Client: Which surface of the phosphocarrier protein NPr does this nanobody cover?

The target sequence is: MDKVIRRMEIVNEKGLHARAAAKLVEVVEGFDARAEVSCNGQSASGDSIMGLLMLAAAKGTTIDVEVVGPDATPLAEAVSALVADRFGESM

The starting nanobody is: EVQLVESGGGLVQPGGSLTLSCAASGFTVSDYQMAWYRQAPGKKRELVAAILPSGFTFYMDSVKGRFTISRDNAKNSVYLQMNSLRAEDTAVYYCARGKSRRGRTPSWGQGTLVTVSS

Computed backbone of the complex, before any changes:
């Protein structure tokens, strides 16, 4: 079972707020893998909107995303792409 | 029975364009994350582009600006428009249905070969 860890920076103005968290969950749920998002010593499952919101990851925050499962590599790539794309937000 | 049938691959020159199609049956494409993956000879399969049930699309950096994923719900089909093709885009391209929220296993098509060569 593959395990992938990626470090990335939150770059959208609103950070990991409700809409961004919902998109992240939607991406995670499409892959045969599990993601855990960590920030400042706290962690949340990538399939939990409430958990992700509790991380309070604002613009400029570095998060670690640990992915485990048969689709670990493509999910890690998808999460990285989503974050870099500002969760599809214009700013 | 879930089926994904890719078509539209072929030989194109660098700078050319090609449209891949994925005809889906056994499920409704708008209910799932749909994606295109590719696998070049001797390399691991990699994600190219995806479209979420919400209609949101995202792309790997290597194809961003050149490739466009779309879907046609009336035809239950997904497309990949590939423009400005390069030799490194040569691969077998696979259409994939993502895992449902009920935990169903992802499904893959058989693939369609795209060769970019002068």
């Amino acid at each position: 079972m593959d395990k992938v860890i990626r470090r990335m920076e939150i770059v959208n103005e609103k950070g990991l707020h409700a809409r961004a968290a919902a998109k992240l969950v939607e991406v995670v749920e499409g892959f045969d893998a599990r993601a855990e998002v960590s920030c400042n010593g706290q962690s949340a499952s990538g399939d939990s909107i409430m958990g992700l919101l509790m991380l309070a990851a604002a613009k400029g925050t570095t998060i670690d995303v640990e992915v485990v499962g048969p689709d670990a590599t493509p999910l890690a790539e998808a999460v990285s792409a989503l974050v870099a794309d500002r969760f599809g937000e214009s700013m | 029975e879930v089926q994904l049938v890719e078509s539209g691959g072929g030989l194109v020159q660098p700078g050319g364009s090609l449209t891949l199609s994925c005809a889906a049956s056994g499920f409704t494409v708008s209910d799932y994350q749909m994606a295109w993956y590719r696998q070049a000879p001797g390399k691991k399969r990699e994600l190219v582009a995806a479209i979420l049930p919400s209609g949101f699309t995202f792309y790997m950096d290597s194809v961003k600006g050149r490739f466009t994923i779309s879907r046609d719900n009336a035809k239950n089909s997904v497309y990949l428009q590939m423009n400005s093709l390069r030799a490194e885009d040569t691969a077998v391209y696979y259409c994939a249905r993502g895992k449902s929220r009920r935990g169903r296993t992802p499904s893959w098509g058989q693939g369609t070969l795209v060769t970019v060569s002068s």

Consultant: It covers a mostly helical patch where the target's hydrophobic V27, F31, A78 and L82 lie beside the acidic E26 and E29. The binder's CDR2 makes much of the contact, with CDR1, CDR3 and the framework reaching the area around target G30 and F31. All structures and outcomes here are computed, not measured. Numbering runs sequentially along each chain, without an antibody scheme.

Client: What happens with G to D at position 98 and K to A at position 99, in CDR3?

Consultant: Predicted binding is much weaker than for the starting design. Binder G98 only grazes target G30, while K99 hydrogen-bonds to it, backbone to backbone. The variant has no reliable pose. A more negative loop may suit this acidic surface poorly, but the two effects cannot be separated.

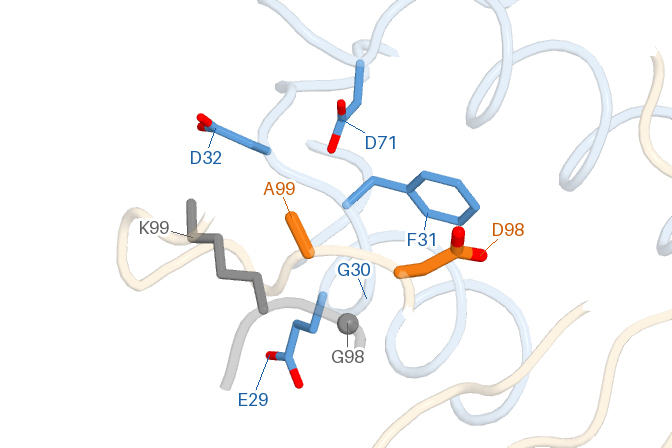
G to D at position 98 and K to A at position 99, with old side chains gray, new ones orange, and target E29, G30, F31, D32 and D71 blue. Each close-up shows one of several predicted models, with close polar atoms joined by dashes; the text counts only contacts that most of the models share.

Client: And F to R at position 58, in CDR2?

Consultant: It underperforms the starting design by a wide margin in silico. Binder F58 rests against target A78, and with arginine no dependable pose emerges. That nonpolar spot probably offers little compensation for burying a charge.

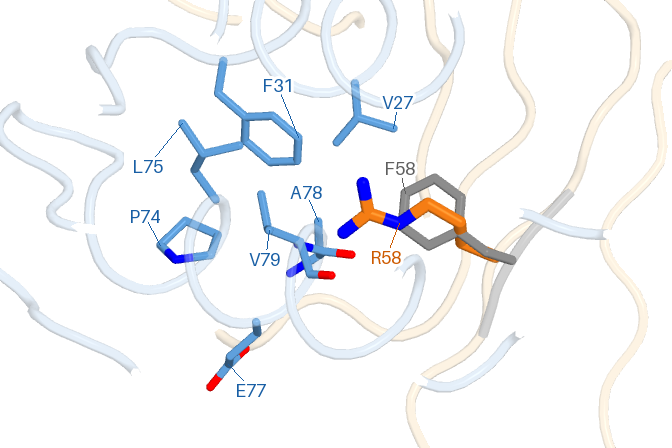
F to R at position 58, overlaid on the earlier pose, near target V27, F31 and A78.

Client: How does S to Y at position 54, also in CDR2, fare?

Consultant: Predicted binding is weaker. Binder S54 hydrogen-bonds to target E26 through both backbone and side chain. Tyrosine may be unable to reproduce that close fit, though the variant cannot be placed with confidence.

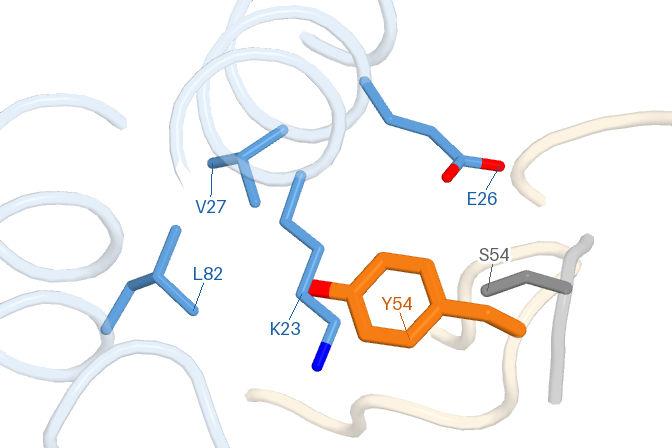
S to Y at position 54, with target K23, E26, V27 and L82.

Client: What about F to L at position 56, in CDR2, with K to R at position 99?

Consultant: The pair underperforms badly in silico. In the starting design, binder F56 lies against target L82 and the K99 backbone bonds to target G30. The variant finds no convincing pose, so contacts cannot say whether the smaller hydrophobic group or the broader charged one is responsible.

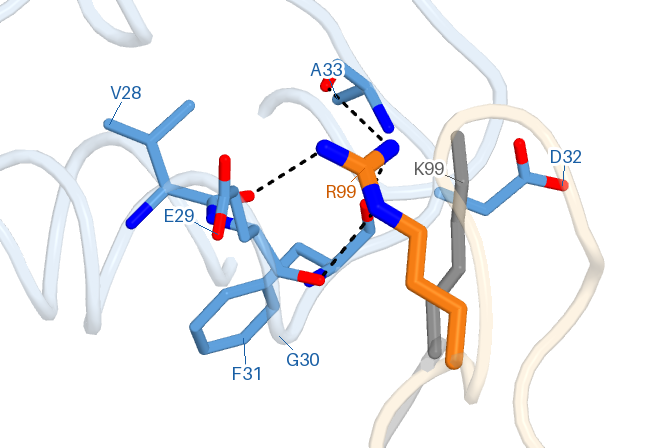
K to R at position 99, with target E29, G30, F31 and D32.

Client: What does S to H at position 54 do?

Consultant: It makes predicted binding weaker, so the starting design remains the best design so far. The serine hydroxyl that bonds to target E26 is gone, and the new pose is uncertain. As with tyrosine, a rigid ring may sit awkwardly here.

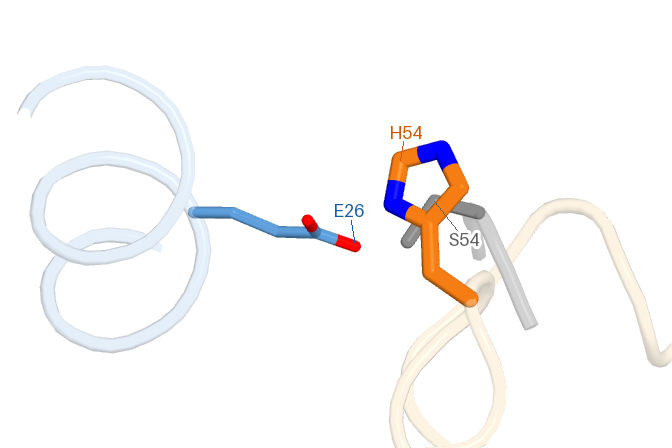
S to H at position 54, beside target E26.

Client: And Q to L at position 33, in CDR1?

Consultant: Predicted binding is much stronger, and this becomes the best design so far. Both side chains touch target G30 and F31, so the difference seems to lie in their chemistry. Leucine offers the aromatic ring a nonpolar surface, whereas glutamine's amide presumably gives up water there without gaining a hydrogen bond to the target.

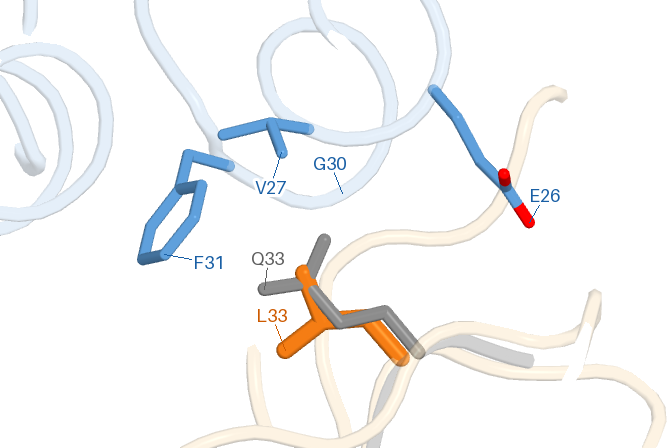
Q to L at position 33, with target E26, V27, G30 and F31.

Client: With L33 carried forward, what comes of K to Q at position 99?

Consultant: It heavily underperforms the best design so far in silico. Binder K99 now lies along target F31 and D32, besides bonding to the G30 backbone. Glutamine keeps that bond and the D32 contact but loses F31. The backbone bond alone appears insufficient, and the lost packing, the lost charge or both may matter.

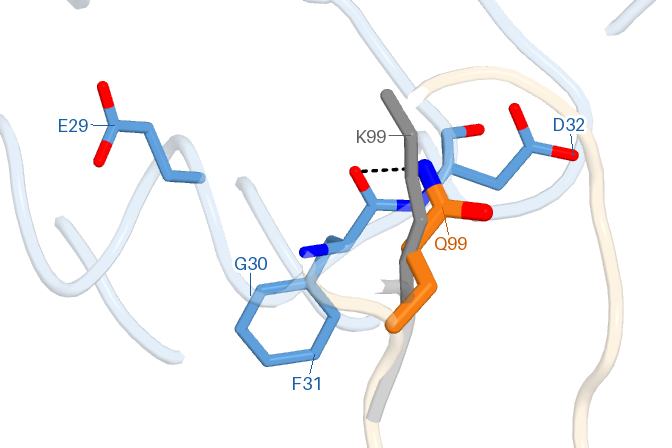
K to Q at position 99, with target E29, G30, F31 and D32.

Client: How about L to K at position 52 with F to V at position 58, both in CDR2?

Consultant: Much weaker predicted binding follows. Binder L52 sits against target E26 and V27, and F58 against V27 and A78, while the variant has no trustworthy pose. Lysine brings a charge and valine has less reach, so either could spoil the hydrophobic cover over V27.

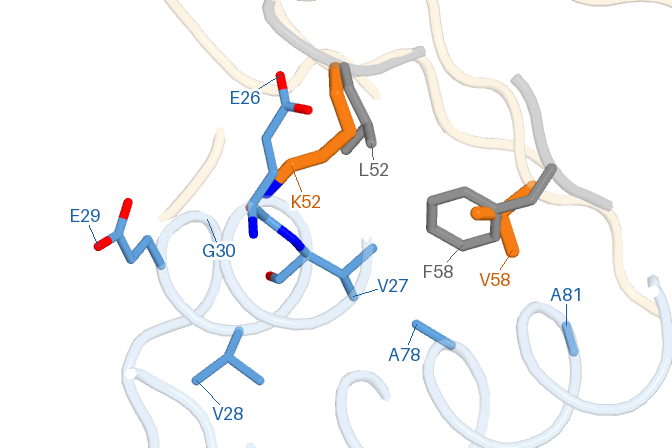
L to K at position 52 and F to V at position 58, overlaid on the earlier pose, near target E26, V27, A78 and A81.

Client: What of S to G at position 54 with Y to W at position 59, in the same loop?

Consultant: In silico, this trial underperforms by a large margin. Glycine loses the hydrogen bonds to target E26 and hardly reaches it, while either ring at position 59 only brushes target A81. The binder's framework Y37 also loses contact with target P74. Letting go of E26 is a plausible cause, but neither change is tested alone.

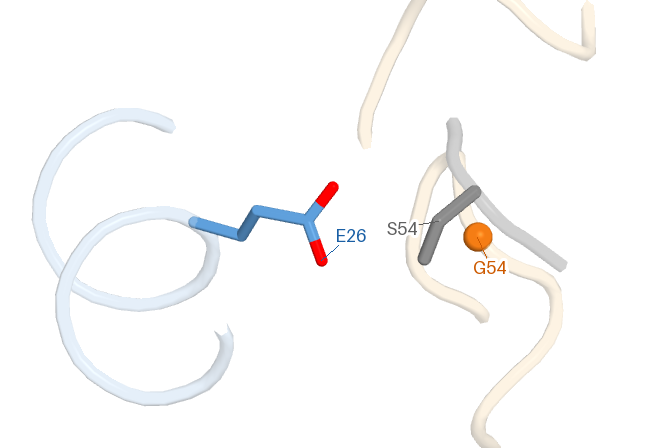
S to G at position 54, beside target E26.

Client: And F to Y at position 56 together with F to L at position 58?

Consultant: This pair far outperforms the best design so far in silico, and both changes are carried forward. Binder Y56 keeps phenylalanine's contacts with target K23, L82, F87 and G88, and adds hydrogen bonds to D85 and the G88 backbone. At position 58, contact shifts from target V27 and A78 to A81 and L82. The hydroxyl seems to find polar partners at the edge of a hydrophobic patch while leucine fits alongside, though neither change can take the credit alone.

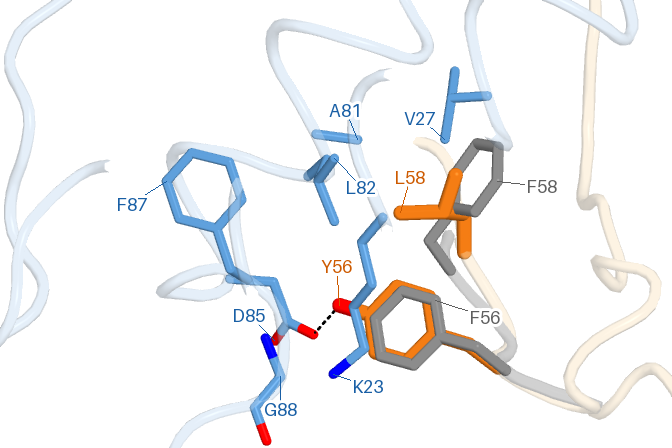
F to Y at position 56 and F to L at position 58, with target K23, V27, A81, L82, D85, F87 and G88.

Client: From there, what does Y to M at position 56 give?

Consultant: Predicted binding is about the same, so Y56 stays. Methionine touches the same target K23, L82, F87 and G88 without the hydrogen bonds, and binder R101 regains a salt bridge to target E29 seen in the starting design. Either packing matters more here than tyrosine's bonds, or the salt bridge offsets their loss.

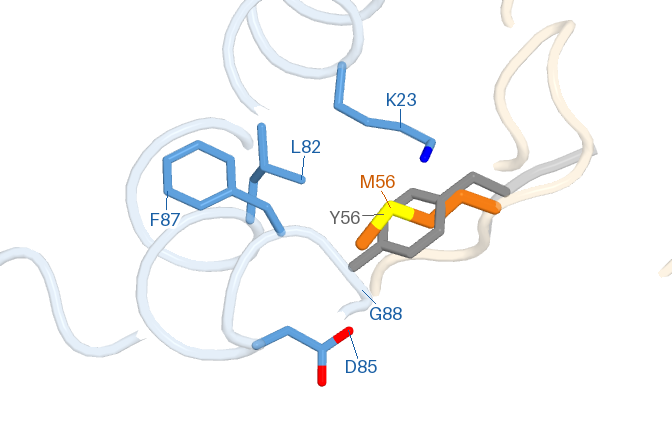
Y to M at position 56, with target K23, L82, D85, F87 and G88.

Client: How does L to R at position 52 turn out?

Consultant: Predicted binding is far weaker. Leucine covers target E26 and V27, and the arginine variant settles into no clear pose. Although the nearby glutamate might seem to invite a positive charge, this site apparently needs compact nonpolar packing, which also fits the earlier trial containing lysine.

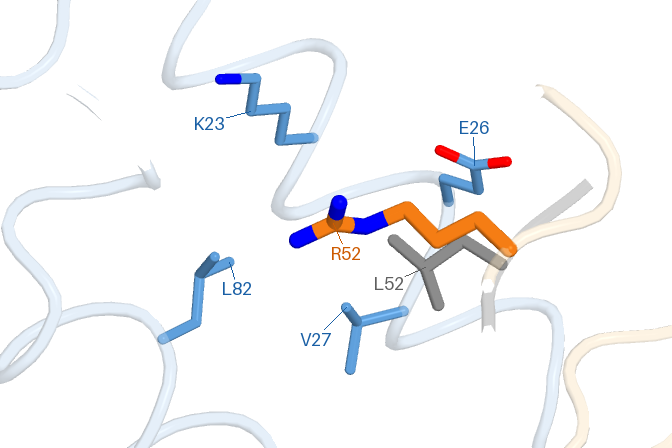
L to R at position 52, with target K23, E26, V27 and L82.

Client: And S to R at position 54?

Consultant: It performs on a par with the best design so far in silico and is not kept. Arginine preserves the backbone hydrogen bond to target E26 and leans against that residue in place of serine's side-chain bond. The hydroxyl therefore looks dispensable in this design.

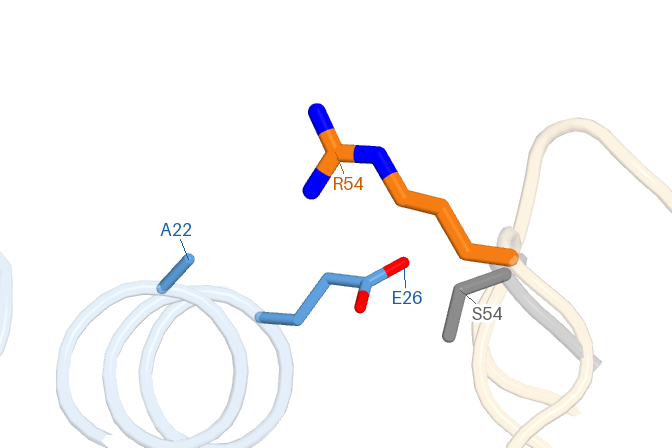
S to R at position 54, with target A22 and E26.

Client: What about R to H at position 104, in CDR3?

Consultant: Predicted binding is essentially unchanged, and R104 remains. Neither side chain makes lasting contact with the target, which probably explains the indifference.

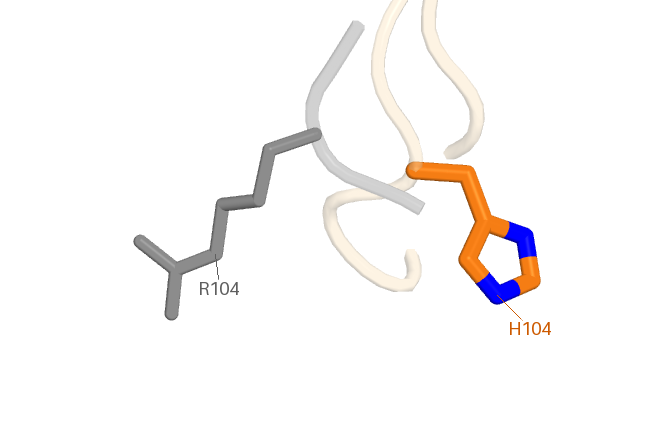
R to H at position 104, with no target residue near enough to be drawn.

Client: What follows from S to M at position 54?

Consultant: The two designs are about level in silico, so serine stays. Methionine keeps the backbone bond to target E26 and lies against A22, K23 and E26, while binder L52 gains contact with K23. The added packing may simply balance the lost hydroxyl bond.

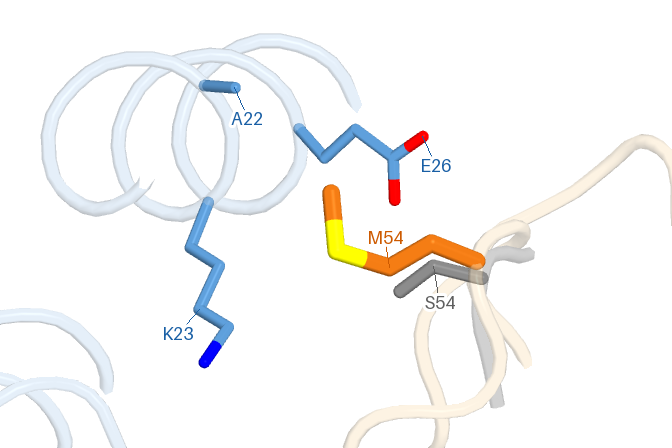
S to M at position 54, with target A22, K23 and E26.

Client: And K to Y at position 99 with P to K at position 106, both in CDR3?

Consultant: Predicted binding holds roughly steady, and neither change is adopted. Binder Y99 retains the backbone bond to target G30 and the contacts with F31 and D32, and also rests on G30. P106 scarcely reaches target D32 and D71, whereas K106 meets D71 in a salt bridge. Tyrosine may be tolerated because, unlike glutamine, it still covers F31, but the new bridge could be masking a cost.

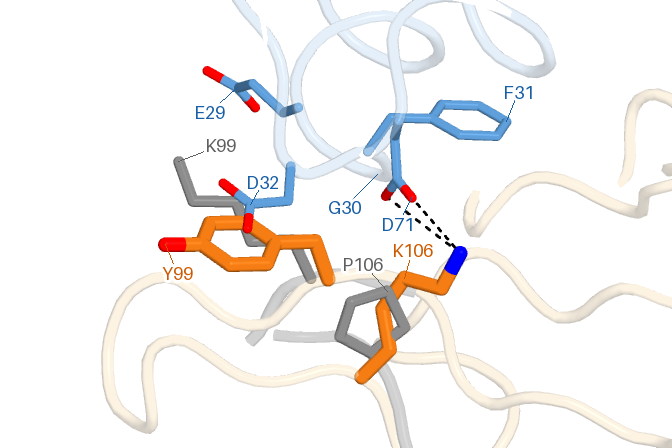
K to Y at position 99 and P to K at position 106, with target G30, F31, D32 and D71.

Client: Which design is best overall?

Consultant: The one combining Q to L at position 33, F to Y at position 56 and F to L at position 58. Its predicted binding is much stronger than the starting design's, and its interface is modelled with confidence.

Its sequence is: EVQLVESGGGLVQPGGSLTLSCAASGFTVSDYLMAWYRQAPGKKRELVAAILPSGYTLYMDSVKGRFTISRDNAKNSVYLQMNSLRAEDTAVYYCARGKSRRGRTPSWGQGTLVTVSS

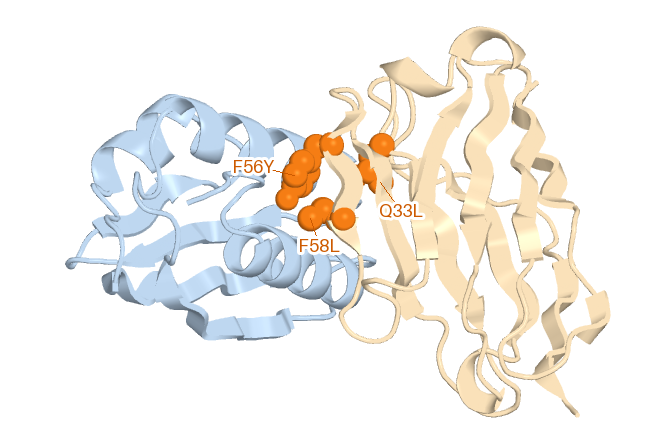
The whole final complex, with the target pale blue, the binder pale orange and side chains that differ from the start as orange spheres.

Client: So what does this target want from a binder?

Consultant: The predictions favor a nonpolar center, with binder L33 on target G30 and F31, L52 on E26 and V27, and L58 on A81 and L82. Position 56 suits tyrosine or methionine, reaching target K23, L82, F87 and G88. The framework adds support through Y37 and L47 around target P74, M60 on target E77, and a salt bridge from K64 to target D85.

Around that center, they favor backbone hydrogen bonds from binder position 54 to target E26 and from position 99 to target G30, with a side chain at 99, such as lysine, that also covers F31. Serine, arginine and methionine all serve at 54. Rings there underperform in silico, though they are tried only on the starting design.

The clearest things to avoid are arginine at 52 or 58 and glutamine at 33 or 99. Glycine at 54 and aspartate at 98 are suspect, but appear only in paired changes. Acidic as this surface is, the predictions favor keeping positive charges at the rim and hydrophobic side chains in the middle.